# A 63-residue minibinder against a bacterial four-helix bundle protein, mutation by mutation

Target, a four-helix bundle protein from bacteria (possibly one domain of it): MTEKELFIKNFKNRTKKFAVDIIALCDSLKESKATPVVTYQLIKSSSSTGANYRAACRARSKSEFFSKICIVVEEADESEYWLEIINDANLSNNKEELSRLTQEANEITKIMAKAKNSTYGK

Starting binder: DDDDDDEDEEEDIATILIIASHPAGIEIAIDVVKTMIKKTKNPKYKKRLERILPYLEEEKKQQ

Predicted structure:
């Protein structure tokens, strides 16, 4: 397995682990009228991050590849937003895990945004 | 300075390999790698980039 092939496998696993860890965080949130709404949105965006990266790897054209990369950026950034909402609304007792996942969403967003910007206008 | 620059270099490697995740990105990834080889002062990072580059160039030839 080449270094690129290993990276692709590991990044698919990283984005999947992110979504699975988000599900666990959401299962631990305080009961609130906000919790079901935030849970739905965050699980959707975090799952879509990994799903769209997988789709980018299988794109049928340069245009499709770029489009999927853009979506990954958007979904990762939206995931970070919902994690900030959980924090600011005090919906989690697990502040360390919340902080870790917020940083992970930020890192995924940064990596994907750099990739998007490198492909833009080419 | 005592900052850990390894994280920035790992982020750059990740970016390169995401761009290269599909054949449509290979030429862009090659350009980014060549730019980074010229810029970097870290010999370990440069050696890693120099290992990646011919692999990407061979993939380009297969298109």
């Amino acid at each position: 397995m080449t270094e690129k092939e290993l990276f692709i496998k590991n990044f698919k696993n990283r984005t999947k682990k992110f979504a699975v860890d988000i599900i666990a965080l959401c299962d631990s949130l305080k009961e609130s009228k906000a919790t079901p709404v935030v849970t739905y949105q965050l699980i959707k965006s975090s799952s879509s991050t990994g799903a769209n990266y997988r789709a980018a790897c299988r794109a049928r054209s340069k245009s499709e590849f770029f489009s999927k990369i853009c979506i990954v950026v958007e979904e990762a950034d939206e995931s970070e937003y919902w994690l900030e909402i959980i924090n600011d609304a005090n919906l989690s007792n697990n502040k360390e895990e919340l902080s870790r996942l917020t940083q992970e969403a930020n890192e995924i967003t940064k990596i994907m945004a750099k990739a998007k910007n490198s492909t833009y206008g080419k | 300075d005592d900052d850990d620059d390894d994280e920035d270099e790992e982020e750059d490697i990740a970016t390169i390999l995401i761009i290269a995740s599909h054949p449509a990105g290979i030429e862009i990834a090659i350009d980014v790698v060549k730019t980074m080889i010229k810029k970097t002062k870290n010999p370990k990072y440069k050696k890693r980039l120099e290992r990646i580059l011919p692999y990407l160039e061979e993939e380009k030839k297969q298109q």

Every structure and every verdict below is a prediction model's reading of the interface; nothing was measured at the bench.

The target site is a greasy patch with a charged rim. Phe7, Phe11, Tyr53, Phe65, Ile111, Met112 and Ala115 supply most of the nonpolar surface. Around them sit Lys4, Lys62, Lys110, Lys114 and Lys122, along with the acidic Glu3 and Glu107.

The binder is a three-helix protein, and helix 1 does most of the work. In the starting model its Ile18 reached target Phe7, Phe11, Tyr53, Ile111, Met112 and Ala115, with Ala14 and Leu17 beside it on Phe7. Binder Glu11 and Asp12 formed salt bridges with target Lys114. His22, in the loop after helix 1, met target Ala59 and Phe65. Helix 3 added two salt bridges, Arg48 to target Glu3 and Glu59 to target Lys4.

Each trial changed the incumbent, meaning the best design up to that point.

## Trial 1: threonine 15 to alanine, histidine 22 to asparagine

With threonine 15 to alanine and histidine 22 to asparagine, the design was a better predicted binder and became the incumbent. Position 15, on helix 1, touched target Lys114 and Ala115 before and after. In the loop, His22 had hydrogen-bonded to the backbone of target Ala59; Asn22 did so to Ala56, Cys57 and Ala59, and kept its contact with Phe65. A compact amide probably suits this exposed backbone, though the two mutations were not separated.

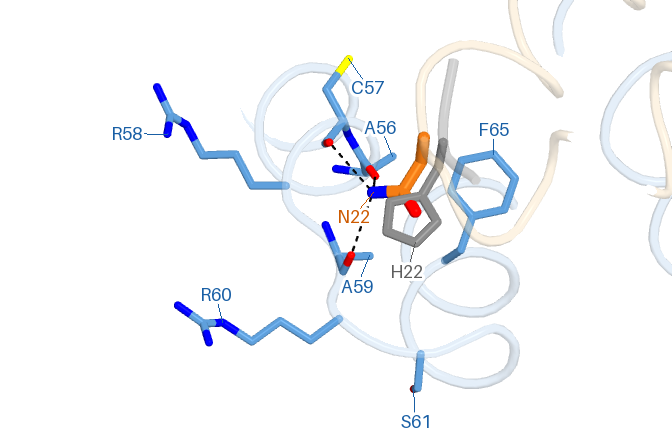
Histidine 22 to asparagine, near target Ala56, Cys57, Ala59 and Phe65; the old side chain is gray, the new one orange and the target's residues blue. Here and below, any dashes link polar atoms that lie close in one sampled model; the discussion ignores those that don't recur across predictions.

## Trial 2: leucine 17 to proline, glycine 25 to histidine

Leucine 17 to proline came with glycine 25 to histidine, and the pair was expected to reduce affinity severely, so the incumbent stayed. Leu17 had rested on target Lys4 and Phe7 from helix 1, while Gly25, on helix 2, only grazed Phe65. The model could not settle where either new residue sat. Proline tends to break helices, which is a likely cause, but histidine 25 may have contributed.

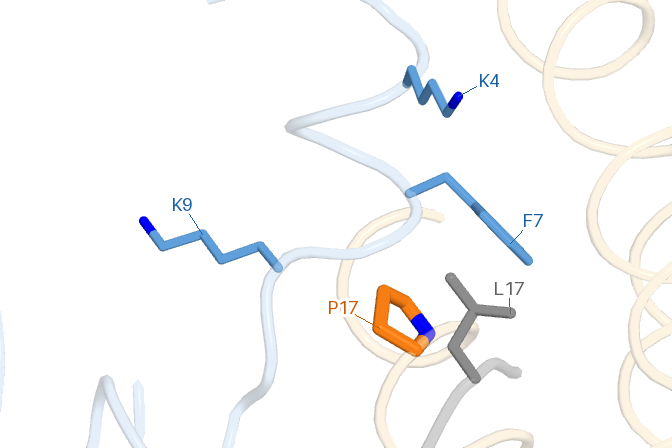
Leucine 17 to proline, with target Lys4, Phe7 and Lys9.

## Trial 3: glutamate 11 to tryptophan, alanine 14 to tyrosine

The mutations were glutamate 11 to tryptophan and alanine 14 to tyrosine, both on helix 1. The modelled interface deteriorated greatly, and the incumbent was kept. Trp11 lost the salt bridge with target Lys114 but still touched it, along with Lys110, Ile111 and, newly, Glu107. Tyr14 met Phe7 and Ile111, just as Ala14 had. Contacts alone don't account for so large a drop; two bulky rings on one helix face may have been hard to accommodate.

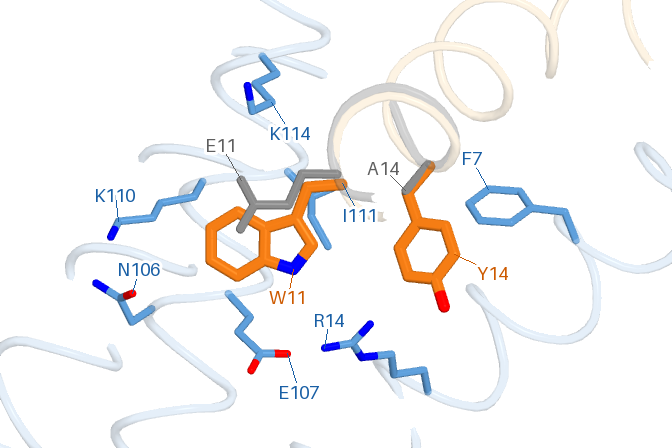
Glutamate 11 to tryptophan and alanine 14 to tyrosine, with target Phe7, Glu107, Lys110, Ile111 and Lys114.

## Trial 4: alanine 14 to serine, isoleucine 18 to methionine

For alanine 14 to serine with isoleucine 18 to methionine, the predicted effect was strongly negative, and the incumbent held. Ala14 had covered target Phe7 and Ile111, and Ile18 had filled the space between Phe7, Phe11, Tyr53, Met112 and Ala115. Neither replacement was placed reliably, so there are no new contacts to compare. Serine's polar hydroxyl may have been unwelcome on that greasy surface, but methionine 18 could equally be to blame.

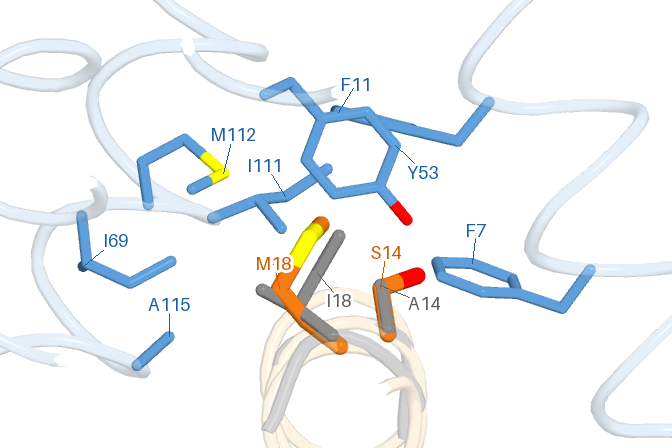
Isoleucine 18 to methionine and alanine 14 to serine, with target Phe7, Phe11, Tyr53, Ile111, Met112 and Ala115.

## Trial 5: isoleucine 18 to histidine, serine 21 to alanine

Isoleucine 18 to histidine was paired with serine 21 to alanine. This was a far poorer predicted binder, and the incumbent remained. Ser21, near the end of helix 1, had touched target Ile8, while Ile18 held the same nonpolar pocket as before. The model again gave no dependable position for either new side chain. Histidine is much more polar than isoleucine, a plausible reason for the loss, though the pair leaves it unproven.

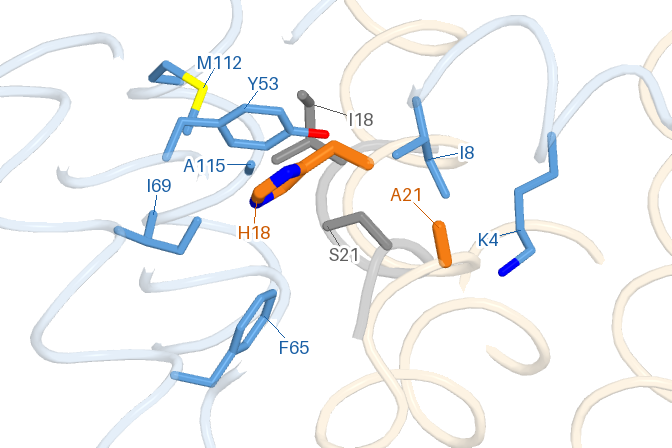
Isoleucine 18 to histidine and serine 21 to alanine, laid onto the earlier design's pose, with target Ile8, Tyr53, Met112 and Ala115.

## Trial 6: glutamate 11 to glutamine, leucine 17 to tyrosine

Glutamate 11 to glutamine and leucine 17 to tyrosine went in together, and the modelled interface improved; this design became the incumbent. Gln11 gave up the salt bridge with target Lys114 but stayed against Lys110, Ile111 and Lys114, while binder Asp8 formed a salt bridge with Lys114 instead. Tyr17 kept Leu17's contacts with Lys4 and Phe7 and added Glu3, including a hydrogen bond. Tyrosine offers both a ring and a hydroxyl, which probably suits this mixed spot.

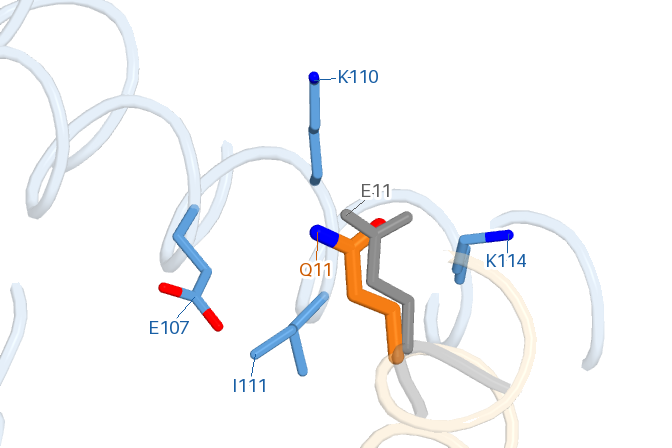
Glutamate 11 to glutamine, with target Glu107, Lys110, Ile111 and Lys114.

## Trial 7: arginine 48 to valine, glutamate 59 to tyrosine

On helix 3, arginine 48 to valine was combined with glutamate 59 to tyrosine. The pair was expected to reduce affinity sharply, so the incumbent stood. Arg48 had paired with target Glu3, and Glu59 with target Lys4. Val48 found no lasting partner and Tyr59 merely lay against Lys4, although binder Arg51 picked up a salt bridge with Glu3. Losing charges that complement the target's is the likeliest reason.

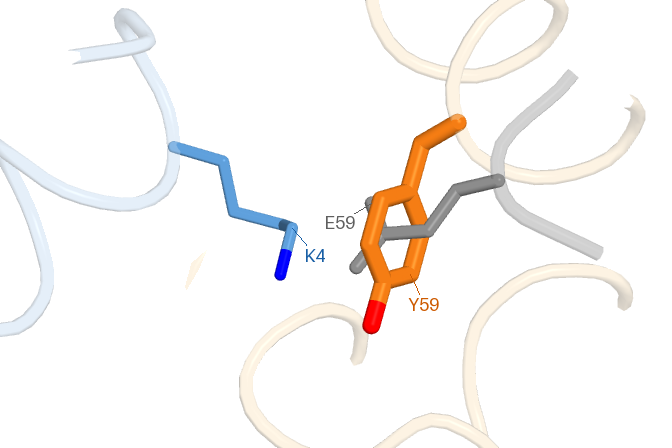
Glutamate 59 to tyrosine, with target Lys4.

## Trial 8: isoleucine 19 to tyrosine, glutamate 59 to aspartate

Next came isoleucine 19 to tyrosine with glutamate 59 to aspartate, and the predicted effect was strongly negative; the incumbent was unchanged. On paper the contacts grew. Ile19, on helix 1, had touched only target Ala115, whereas Tyr19 reached Phe65, Ala115, Ser118 and Thr119 and hydrogen-bonded to the backbone of Ala115 and Thr119. Asp59 kept the salt bridge with Lys4. The listed contacts therefore don't explain the result.

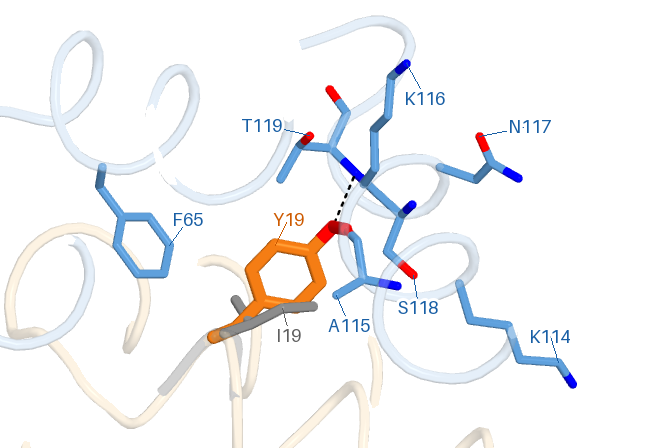
Isoleucine 19 to tyrosine, with target Phe65, Ala115, Ser118 and Thr119.

## Trial 9: isoleucine 18 to valine, glycine 25 to methionine

With isoleucine 18 to valine and glycine 25 to methionine, the design was a better predicted binder and took over as the incumbent. Val18 let go of target Phe11 but kept Phe7, Tyr53, Met112 and Ala115. Met25, on helix 2, covered target Lys62, Phe65 and Thr119, where glycine had offered almost nothing. A few neighboring contacts thinned, including Asn22 on Ala59. The added nonpolar surface at 25 is a reasonable explanation, but valine 18 was not tested apart from it.

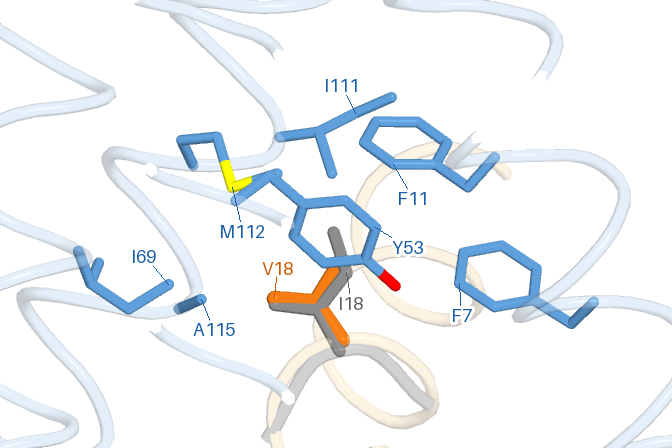
Isoleucine 18 to valine, with target Phe7, Phe11, Tyr53, Met112 and Ala115.

## Trial 10: valine 18 to arginine, asparagine 22 to aspartate

Valine 18 to arginine and asparagine 22 to aspartate made a far poorer predicted binder, and the incumbent stayed put. Val18 had sat among target Phe7, Tyr53, Met112 and Ala115; Asn22 had hydrogen-bonded to the backbone of Ala56, Cys57 and Ala59. Neither new residue received a trustworthy placement. A positive charge in a nonpolar pocket is probably costly, but aspartate 22 may share the blame.

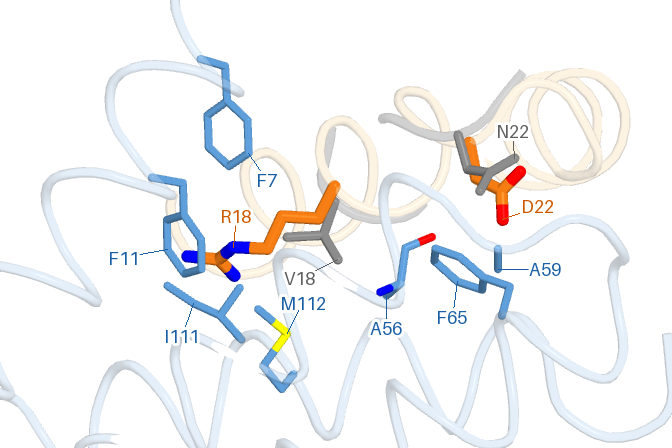
Valine 18 to arginine and asparagine 22 to aspartate, laid onto the earlier design's pose, with target Phe7, Phe11, Ala56, Ala59 and Met112.

## Trial 11: aspartate 8 to alanine, alanine 15 to tyrosine, isoleucine 28 to phenylalanine

Three mutations were joined here: aspartate 8 to alanine, alanine 15 to tyrosine and isoleucine 28 to phenylalanine. The modelled interface deteriorated greatly, leaving the incumbent in place. Ala8 lost the salt bridge with target Lys114. Tyr15 added Ile111 to its contacts with Lys114 and Ala115, and Phe28, on helix 2, exchanged Lys62 for Ser118 and Thr119 while keeping Lys122. The missing charge pair probably hurt, but the share of each mutation is unknown.

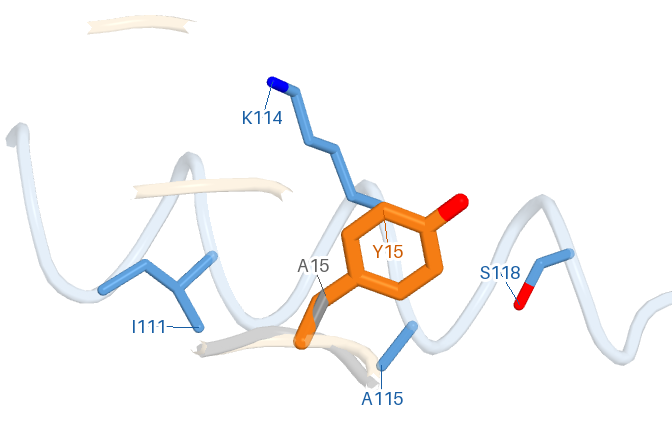
Alanine 15 to tyrosine, with target Ile111, Lys114, Ala115 and Ser118.

## Trial 12: glutamine 11 to arginine, isoleucine 28 to threonine

Glutamine 11 to arginine with isoleucine 28 to threonine left predicted affinity about level, and the incumbent was retained. Gln11 had hydrogen-bonded to target Glu107; Arg11 made a salt bridge with it, but also brought its positive charge close to Lys110. Those two effects may have offset each other. Thr28 touched Lys62, Thr119 and Lys122 only lightly, compared with Ile28's firmer hold on Lys62 and Lys122.

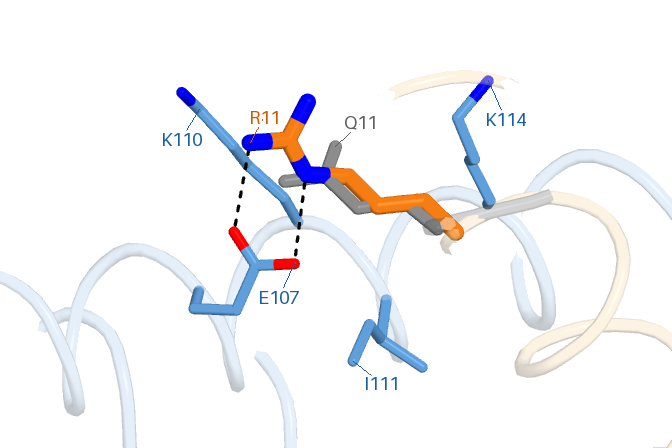
Glutamine 11 to arginine, with target Glu107, Lys110, Ile111 and Lys114.

## Trial 13: valine 18 to alanine, serine 21 to glutamate, methionine 25 to tyrosine

Valine 18 to alanine, serine 21 to glutamate and methionine 25 to tyrosine were tried as a set, which was expected to reduce affinity severely; the incumbent survived. Val18 had filled the central pocket, Ser21 had touched target Ile8, and Met25 had covered Lys62, Phe65 and Thr119. None of the three new side chains was positioned with confidence. Alanine is probably too small to fill the space valine did, yet nothing here isolates it.

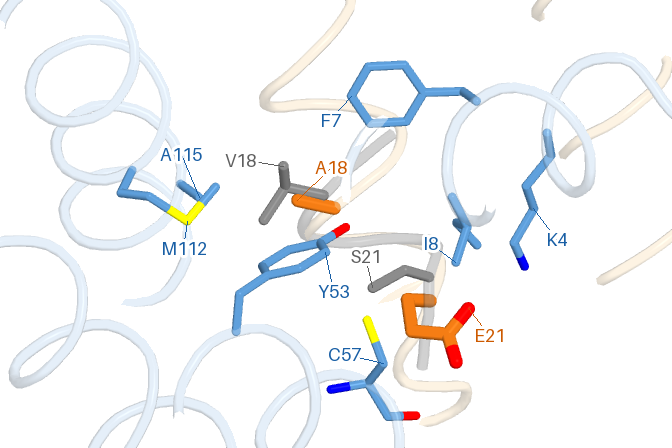
Valine 18 to alanine and serine 21 to glutamate, with target Phe7, Ile8, Tyr53, Met112 and Ala115.

## Trial 14: isoleucine 19 to valine, asparagine 22 to lysine

For isoleucine 19 to valine plus asparagine 22 to lysine, the predicted effect was strongly negative, so the incumbent carried on. Val19 kept both of Ile19's target contacts, Ala115 and Thr119. Lys22 still hydrogen-bonded to the backbone of Cys57 and Ala59 but lost Ala56. A long, charged side chain may suit this stretch less well than a small amide, though the contact changes look modest for so large a drop.

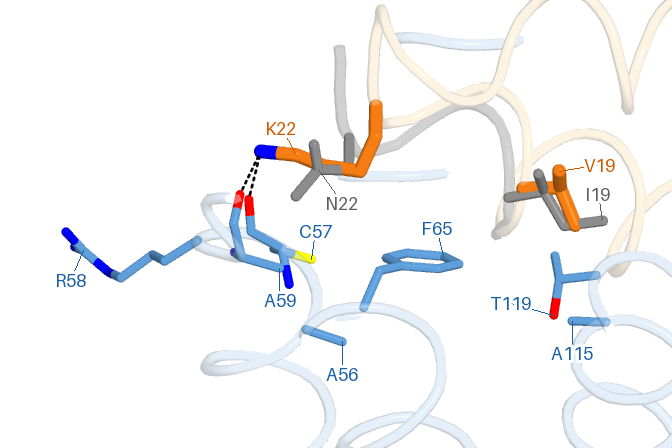
Asparagine 22 to lysine and isoleucine 19 to valine, with target Ala56, Cys57, Ala59, Ala115 and Thr119.

## Trial 15: alanine 15 to isoleucine, methionine 25 to tryptophan

Alanine 15 to isoleucine and methionine 25 to tryptophan together gave a far poorer predicted binder, and the incumbent was not replaced. Ile15 gained target Ile111 but lost Ala115. Trp25 kept Lys62, Phe65 and Thr119 and added Lys122. Elsewhere, Asp8 lost its salt bridge with Lys114, and Gln11 came away from Lys110 and Lys114. Extra bulk may have disturbed helix 1, but which residue was responsible can't be told.

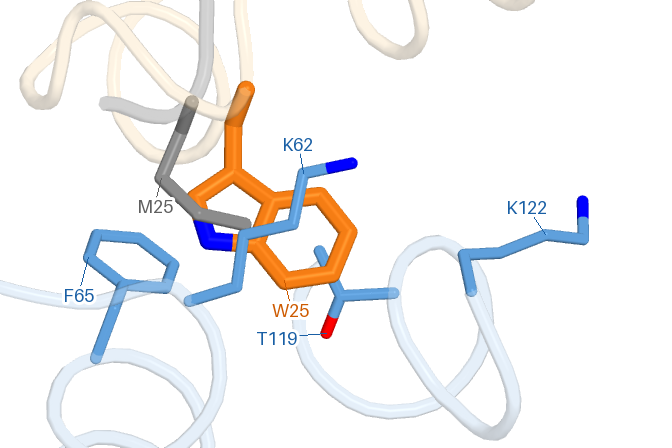
Methionine 25 to tryptophan, with target Lys62, Phe65, Thr119 and Lys122.

## Trial 16: glutamate 10 to arginine, aspartate 12 to asparagine, alanine 24 to leucine

Glutamate 10 to arginine, aspartate 12 to asparagine and alanine 24 to leucine were introduced together. The modelled interface improved, and this design became the incumbent. Arg10 formed a salt bridge with target Glu107, where Glu10 had no steady partner. Asn12 replaced a salt bridge to Lys114 with a hydrogen bond, and Leu24, on helix 2, reached Arg60 and Ser61. Val18 regained Phe11, and Ser21 hydrogen-bonded to Tyr53. Opposite charges at position 10 and Glu107 probably helped, but credit can't be divided.

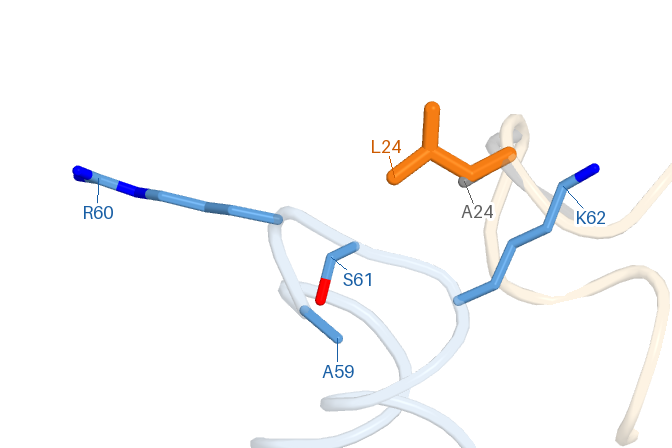
Alanine 24 to leucine, with target Ala59, Arg60, Ser61 and Lys62.

## Trial 17: valine 18 to tyrosine, isoleucine 28 to aspartate

Valine 18 to tyrosine was joined by isoleucine 28 to aspartate, and the predicted effect was strongly negative; the incumbent stayed. Tyr18 hydrogen-bonded to the backbone of target Tyr53 and reached Cys57, Phe65 and Ile69, but abandoned Phe7 and Phe11. Asp28 gained a salt bridge with Lys62 and lost Lys122. Ser21 also lost Tyr53. Tyrosine is probably too large for the space valine occupied, with aspartate 28 an untested accomplice.

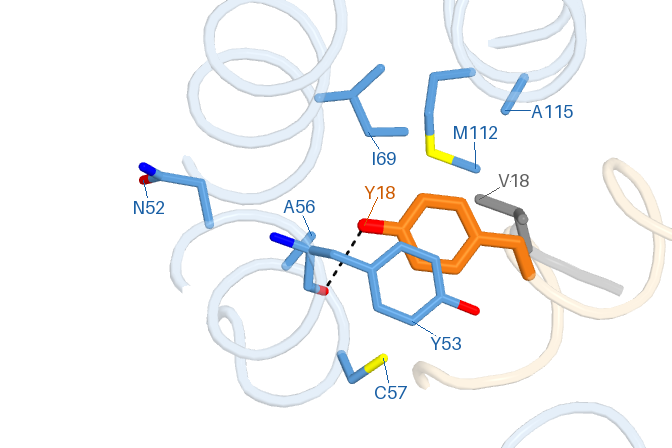
Valine 18 to tyrosine, with target Tyr53, Cys57, Ile69, Met112 and Ala115.

## Trial 18: glutamate 27 to aspartate, isoleucine 28 to valine

Glutamate 27 to aspartate and isoleucine 28 to valine, neighbors on helix 2, made next to no difference to predicted affinity, so the incumbent was kept. Asp27 formed a salt bridge with target Lys62, where Glu27 had no steady partner. Val28 stayed on Lys122 and added Thr119. These gains did not register, perhaps because charge pairs at an exposed rim often contribute little.

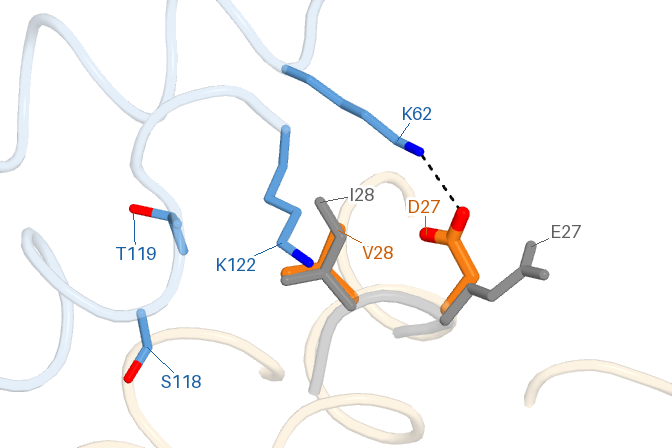
Isoleucine 28 to valine and glutamate 27 to aspartate, with target Lys62, Ser118, Thr119 and Lys122.

## The final design

The overall best was the design from trial 16, which also carried the mutations from trials 1, 6 and 9. It was a far better predicted binder than the start, with a confidently modelled interface.

Final binder: DDDDDDEDERQNIAAIYVIASNPLMIEIAIDVVKTMIKKTKNPKYKKRLERILPYLEEEKKQQ

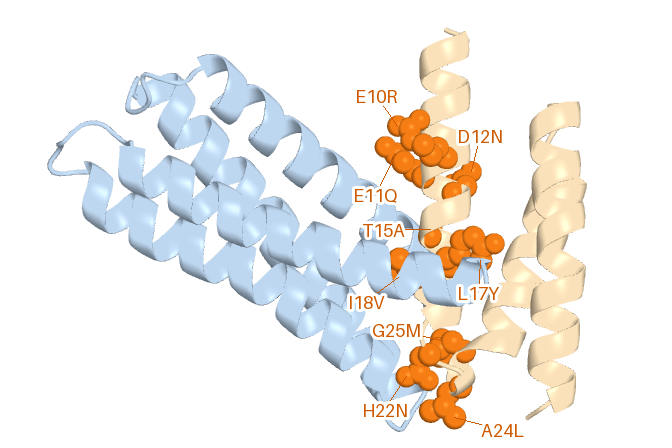
The whole final complex, with the target pale blue, the binder pale orange and the side chains that differ from the start as orange spheres.

## What this target wants from a binder

The predictions favor a helix 1 that is small and nonpolar at its center. Position 18 carries the pocket around target Phe7, Phe11, Tyr53, Met112 and Ala115, and a branched aliphatic residue (isoleucine or valine) served there. Methionine, histidine, arginine, alanine and tyrosine all appeared in designs that fared far worse, though never alone. Alanine is favored at 14 and 15; larger residues at either, or serine at 14, came with heavy predicted losses. Isoleucine is the safer choice at 19.

Around that core, the predictions favor tyrosine at 17, near target Lys4, Phe7 and Glu3, and asparagine at 22, facing the backbone of Ala56, Cys57 and Ala59. Methionine at 25 suits Phe65 and Lys62; histidine, tyrosine and tryptophan there all sat in failed combinations. Leucine at 24 belonged to an improved set.

At the rim, charge should oppose charge: aspartate 8 toward Lys114, arginine 10 toward Glu107, and glutamate 59 toward Lys4. Positions 11 and 28 look more forgiving, since glutamine or arginine at 11, and isoleucine, valine or threonine at 28, scarcely changed the prediction.

What to avoid, on this evidence, is proline within helix 1, charge or excess bulk in the central pocket, and trusting contact gains by themselves: tyrosine 19 gained several in a design that did far worse. Most mutations were tested in company, so these remain leanings, and whether any of these designs binds is unknown.